Substitutions in a minibinder designed against an MmcQ-like protein

The target was an MmcQ-like protein from Gammaproteobacteria.

Target sequence: MEQVHLEHYLHNLKAAQQDYPFGPDVLVYKVMGKMFALLTKNEAGCSVNLKAQPSDVEVLVDEFMAISPGYHMNKRHWITVKLKGDVPAGMIENLAGQSYALVVSKLTKKLQLELDELAYIGKE

Starting binder sequence: QEEFEEALRDLIGFMIEMGRAILRYLRRRAERSESPEEFEEEVRRRIRSSLEVFLDLLEDALD

This is the structural model for those sequences.
């Protein structure tokens, strides 16, 4: 999967905001102030850290060579996905969408309602 | 206990790595900045945003 494609996908998620507090090589994606994706580019390639259910983390890491427990993150709740590897691009998008949904589910009820009002048709 | 120590060690490593990245970036910005007020605000914003990321990760590690 190409980095630019994933950046566009992440940026187009409802109310998603991109920032680079650590400089241009590390992109942070937040929804309502909470991080749901961290995209890193270095000489080894491009990878994205995504939130996942703990049970899903175990399965994904076991099934895919390109997926590992979250680099520098809580390995129970985060995965690291290399954009080039055995994970199809469509699956990377699905994992990113699931990370977004998990973070949204932990927002306050007020923020969730505010977010829903922006998305007339976009139910799960 | 071992899981918490590993998670904390990971977070500390991340903070060190990202802290170096912030310092490199801000040093370049300081060299190009024409306004002390704009540079100071940029520093504050980036430090605030960085701390928010670190706190999010810490909360996940404590869960």
């Amino acid at each position: 999967m190409e980095q630019v494609h994933l950046e566009h996908y992440l940026h187009n998620l409802k109310a998603a905001q991109q920032d680079y507090p650590f400089g241009p090589d590390v992109l942070v994606y937040k929804v309502m102030g909470k991080m749901f994706a961290l995209l890193t580019k270095n000489e080894a390639g491009c990878s994205v850290n995504l939130k996942a259910q703990p049970s899903d983390v175990e399965v994904l890491v076991d099934e895919f060579m390109a997926i590992s427990p979250g680099y520098h993150m809580n390995k129970r709740h985060w995965i690291t996905v290399k954009l080039k590897g055995d994970v199809p691009a469509g699956m990377i998008e699905n994992l990113a969408g699931q990370s977004y949904a998990l973070v949204v589910s932990k927002l306050t009820k007020k923020l969730q309602l505010e977010l829903d009002e922006l998305a007339y048709i976009g139910k799960e | 206990q071992e899981e918490f120590e590993e998670a904390l060690r990971d977070l500390i490593g991340f903070m060190i790595e990202m802290g170096r990245a912030i310092l490199r970036y801000l040093r370049r910005r300081a060299e190009r900045s024409e306004s002390p007020e704009e540079f100071e605000e940029e520093v504050r914003r980036r430090i605030r945003s960085s701390l928010e990321v670190f706190l999010d990760l810490l909360e996940d590690a404590l869960d």

No binder described here was made or tested, and all structures and binding effects are computed predictions.

The first mutant carried Y25->D in binder helix 1, where tyrosine lay against target loop residues G23 and P24. Introducing it left the predicted affinity about the same, and the starting design remained the reference. Aspartate touched the same residues, suggesting that the aromatic ring was dispensable.

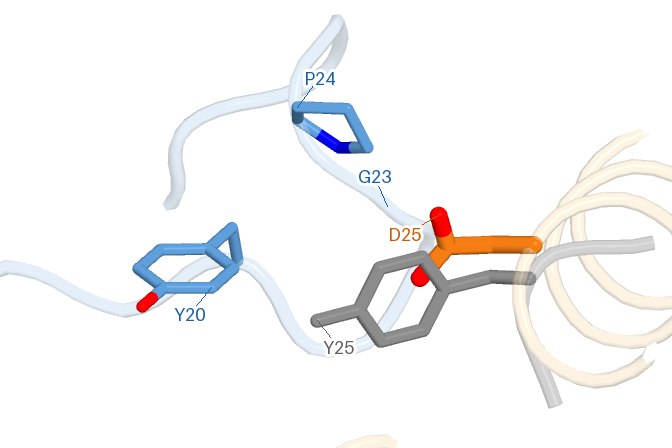
Y25->D near target Y20, G23 and P24, with the old side chain gray, the new one orange and target residues blue. The close-ups each come from a single predicted structure, whose polar contacts are dashed; only those that persist from model to model count as bonds in the text.

A21->R replaced a helix 1 alanine that only grazed target F22. The binder bearing it was predicted to outperform the reference and took its place. Arginine packed against target F22 and V26, probably because its long aliphatic stem reached nonpolar surface that alanine could not.

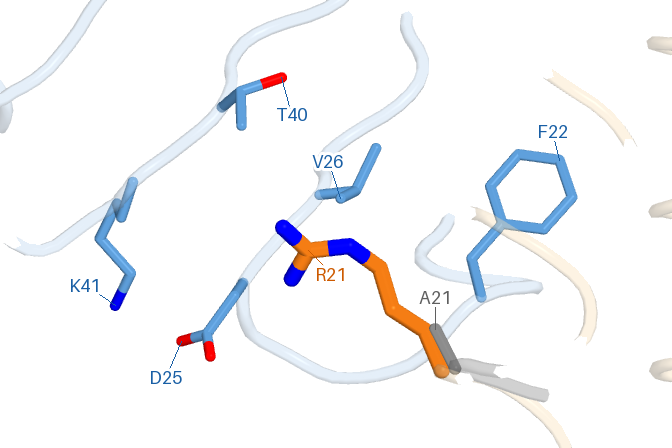
A21->R near target F22, V26 and K41.

D60->E lengthened a helix 2 aspartate that formed a salt bridge with target K51 and hydrogen bonds with N74 and W78. The predicted outcome was a wash, and D60 was retained. Glutamate lost the N74 bond but still engaged K51 and W78, so either carboxylate appeared adequate.

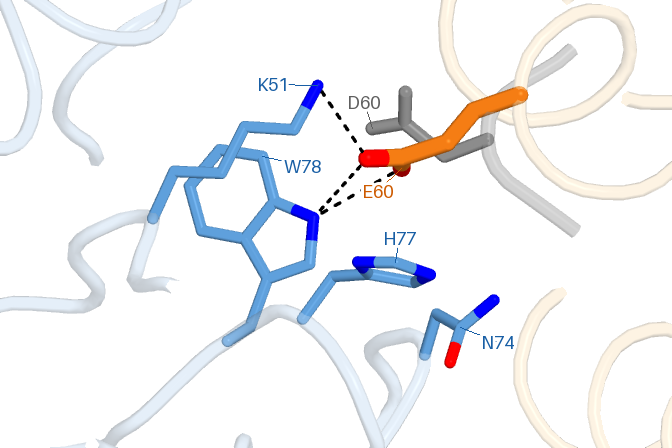
D60->E near target K51, N74 and W78.

D56->E altered a helix 2 aspartate that touched target K34 and hydrogen-bonded to the M35 backbone. Introducing it kept the predicted affinity at about the reference level, and it was set aside. Glutamate preserved both interactions and added packing on target M35, to no evident benefit.

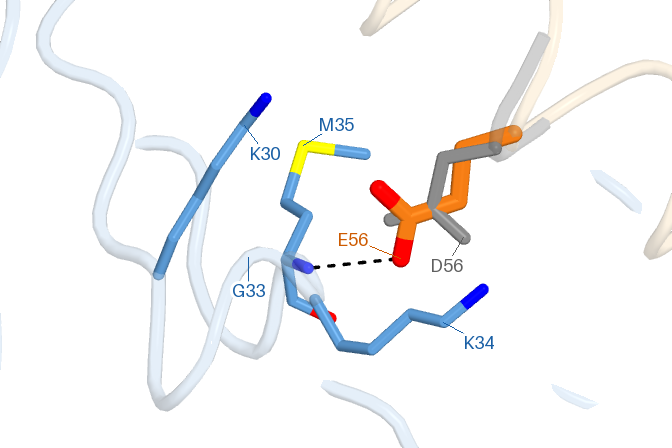
D56->E near target K34 and M35.

R46->W + D56->L changed that aspartate together with a helix 2 arginine that lay on target Y20 and hydrogen-bonded to its backbone. This binder underperformed the reference in the prediction and was discarded. Tryptophan covered target Y20, P21 and G23, while leucine made only glancing contacts. Both backbone hydrogen bonds disappeared, a plausible cost that could not be apportioned between the substitutions.

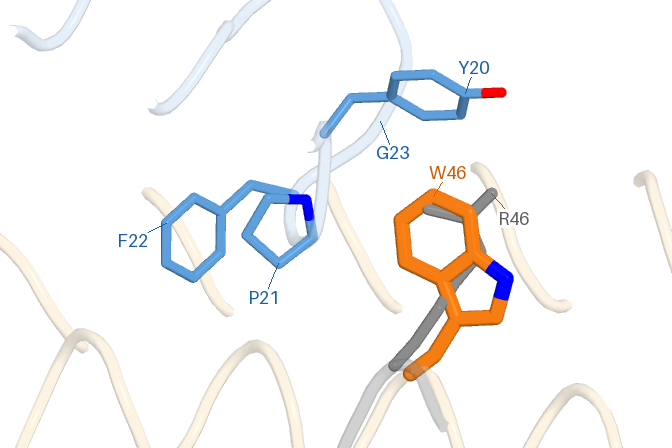
R46->W near target Y20, P21 and G23.

I22->L exchanged a helix 1 isoleucine resting on target F22 for its isomer. The predicted outcome was a gain, making this mutant the reference. Leucine also rested on F22, and binder E17 acquired a hydrogen bond to target Y71. Leucine's greater helix propensity may have helped, although the contacts gave no clear explanation.

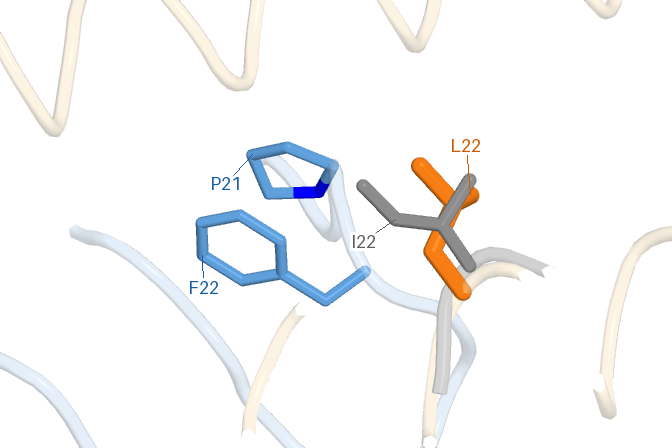
I22->L near target P21 and F22.

The next mutant was D10->S + D56->E. Binder D10, in helix 1, had touched target H72 and M73 and paired with K75, while D56 bonded to the target M35 backbone. Introducing the pair raised the predicted affinity, and both were carried forward. Serine kept only the H72 contact, whereas glutamate held the backbone bond and packed against K34 and M35. Elsewhere, binder R21 bonded to the target K41 backbone, and binder R46 replaced R45 as the partner of target D19. The earlier neutrality of D56->E hinted at a role for position 10, but neither substitution was tested alone on this background.

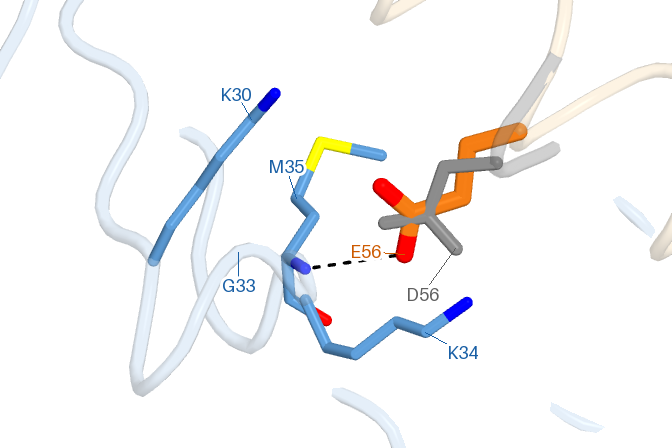
D56->E near target K34 and M35.

S50->A removed the hydroxyl from a helix 2 serine lying against target P21 and F22. The binder bearing it was predicted to underperform the reference and was dropped. Alanine touched only F22, binder V53 lost contact with target P21, and R45 displaced R46 at target D19. Serine may therefore have helped seat the helix against this loop.

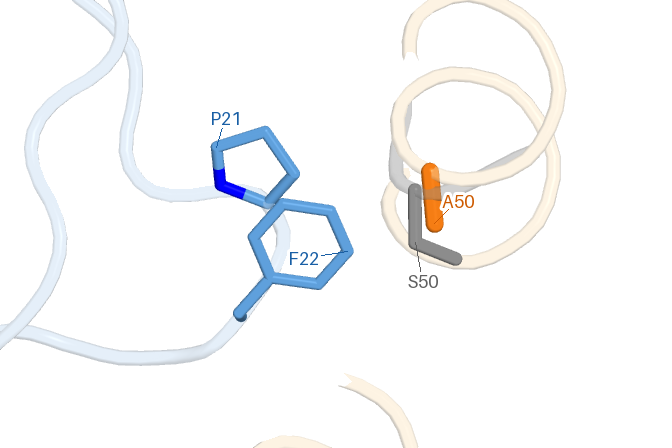
S50->A near target P21 and F22.

S50->I placed a branched hydrophobic side chain at the same site beside target P21 and F22. The predicted outcome was a large loss, so serine stayed. Isoleucine touched both residues, but binder V53 and F54 lost their packing on P21 and F22, respectively, and the R46 salt bridge again broke. The extra bulk probably crowded a site suited to serine's size and polarity.

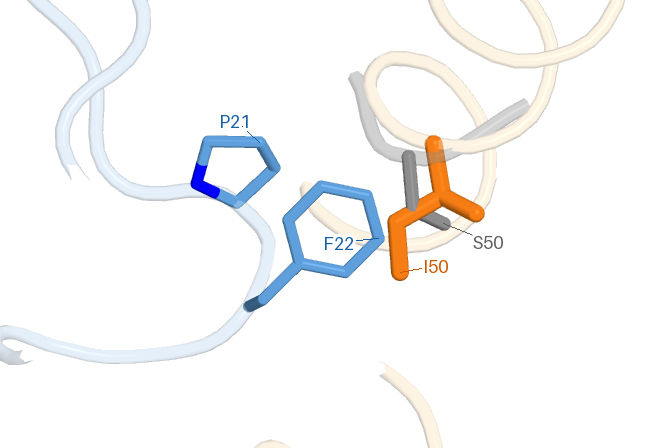
S50->I near target P21 and F22.

D63->E changed the binder's C-terminal residue, which made a backbone hydrogen bond with target R76. Introducing it had little effect on predicted affinity, and it was not adopted. Glutamate lost that bond and merely brushed target H77, suggesting that the terminus contributed little.

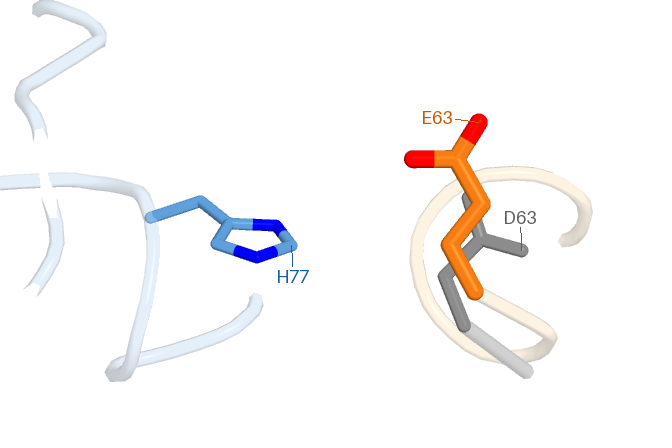
D63->E near target H77.

Y25->Q + L57->V altered the tyrosine on target G23 and P24 and a helix 2 leucine packed against target M35 and M73. This binder was predicted to fall far below the reference and was rejected. Glutamine reached only G23 and valine only M73, while binder F14 and L22 lost contact with target F22. Since position 25 had tolerated aspartate, shortening L57 was the likelier cause, although it was not tested separately.

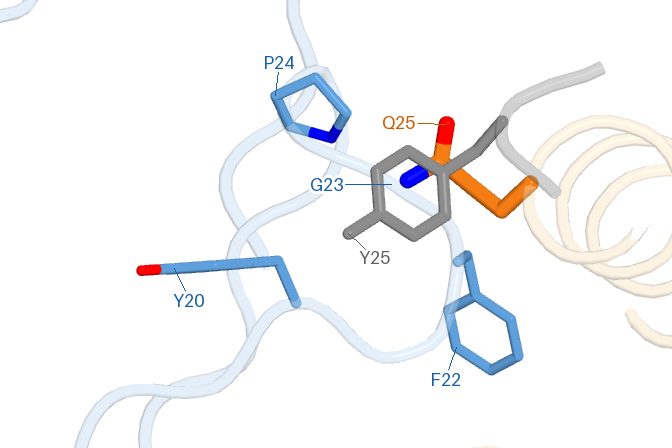
Y25->Q near target G23 and P24.

F14->E + S49->N replaced a helix 1 phenylalanine contacting target F22, L38 and H72, and a helix 2 serine that hydrogen-bonded to target D19 and touched P21. The predicted outcome was a large loss, and neither was kept. Glutamate touched only target Y71, and neighboring helix 1 contacts with H72 and V26 vanished. Asparagine held D19 but left P21. A charge probably suited the largely nonpolar F14 site poorly, though either substitution could have contributed.

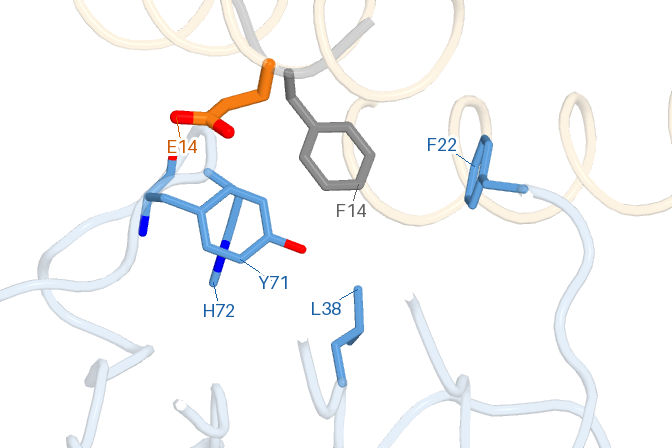
F14->E near target F22, L38, Y71 and H72.

S49->F changed only the serine contacting target D19 and P21. Introducing it sharply lowered the predicted affinity, leaving the reference unchanged. Phenylalanine lay against both residues but could not hydrogen-bond to D19, and binder S50 and V53 lost contact with P21. The ring likely obstructed the close approach of helix 2.

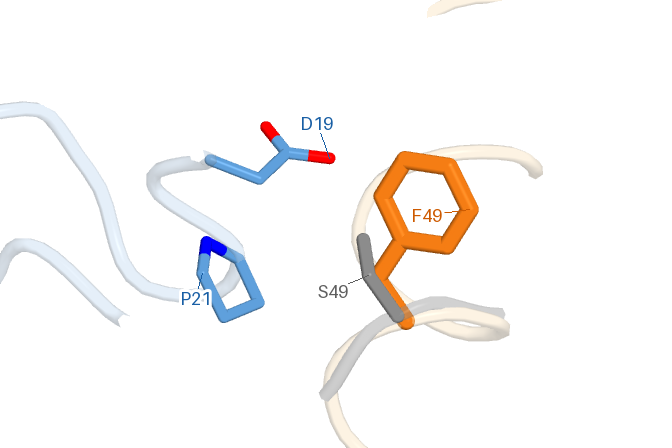
S49->F near target D19 and P21.

S10->Q lengthened the helix 1 serine that touched target H72. The binder bearing it was predicted to perform like the reference, which was retained. Glutamine reached target K75 as well as H72, so this position appeared to accept neutral polar side chains of different lengths.

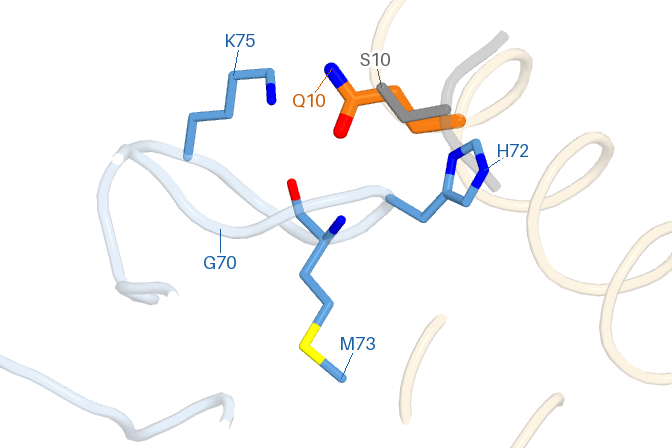
S10->Q near target H72, M73 and K75.

M18->Y replaced a helix 1 methionine packed against target F22 and V26. The predicted outcome was a gain, and this mutant became the reference. Tyrosine kept those contacts, extended to target L38 and hydrogen-bonded to T40, while binder S10 gained a bond to the target M73 backbone. A ring tipped with a hydroxyl probably matched this nonpolar patch and its polar edge.

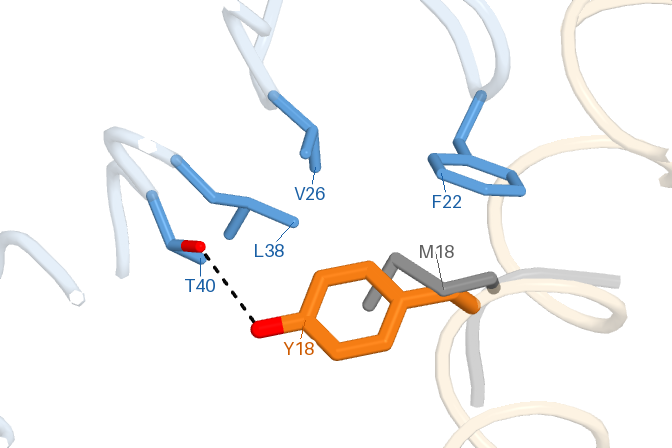
M18->Y near target F22, V26, L38 and T40.

E38->D shortened a helix 2 glutamate that had no persistent contact with the target. Introducing it left the predicted affinity essentially unchanged, and it was not kept. Aspartate likewise made no lasting contact, consistent with a conservative change outside the interface.

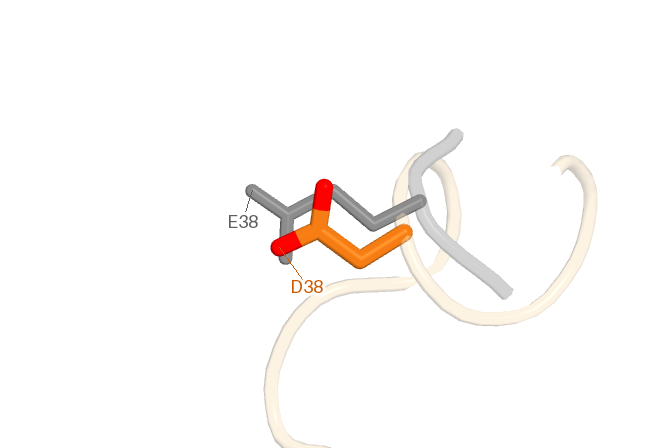
E38->D, with no target residue close enough to be drawn.

S50->A was then examined on the Y18 background, where serine still contacted target P21 and F22. This binder was predicted to perform far worse than the reference and was discarded. As before, binder residues 50 and 53 lost target P21, and R46 lost its salt bridge to target D19. Binder D60 also lost a hydrogen bond to target N74. The recurrence supported a positioning role for serine.

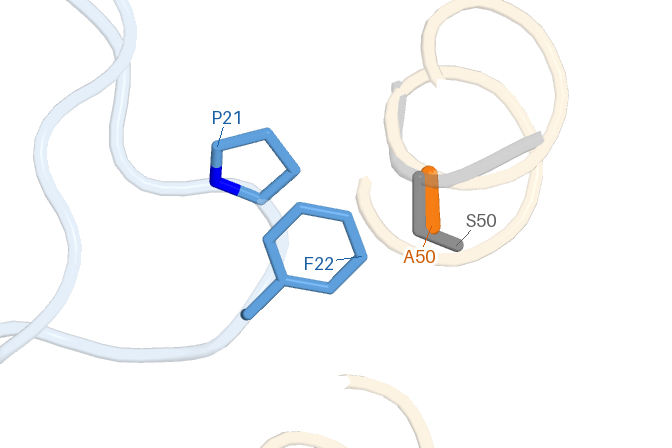
S50->A near target P21 and F22.

The best design carried D10->S + M18->Y + A21->R + I22->L + D56->E. It had a confidently modelled interface and was predicted to bind far better than the starting design.

Final binder sequence: QEEFEEALRSLIGFMIEYGRRLLRYLRRRAERSESPEEFEEEVRRRIRSSLEVFLELLEDALD

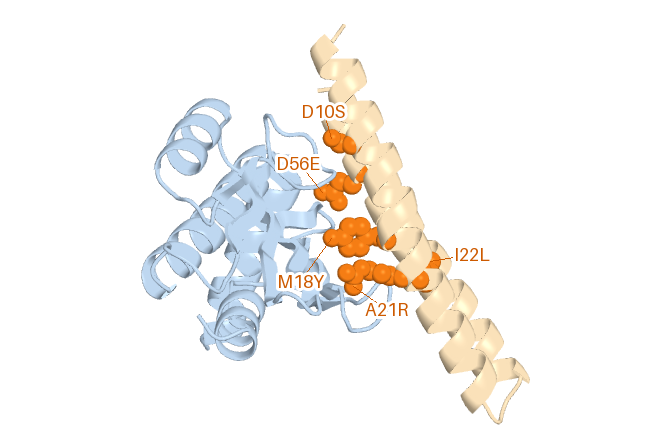
The final complex, with the target pale blue, the binder pale orange and side chains differing from the start shown as orange spheres.

Overall, the predictions favored a hydrophobic cluster around target F22, supplied by binder F14, Y18, L22, V53 and F54, with L57 covering target M35 and M73. At its edge they favored side chains combining nonpolar bulk with a polar tip: Y18 reaching target T40, and R21 reaching target V26, K41 and N42. Beside target D19 and P21, they favored serine at binder positions 49 and 50. The surrounding polar contacts came from binder R46 at target D19 and Y20, S10 and E17 along target Y71 to M73, E52 at target K30, and carboxylates at positions 56 and 60 facing the target M35 backbone and K51. Binder positions 10, 25, 38 and 63 tolerated some variation. The predictions argued against bulky hydrophobic residues at 49 or 50 and against alanine at 50. Less certainly, because these changes were made in pairs, they also disfavored a charge at 14, a shorter side chain at 57, and hydrophobic replacements at 46 and 56.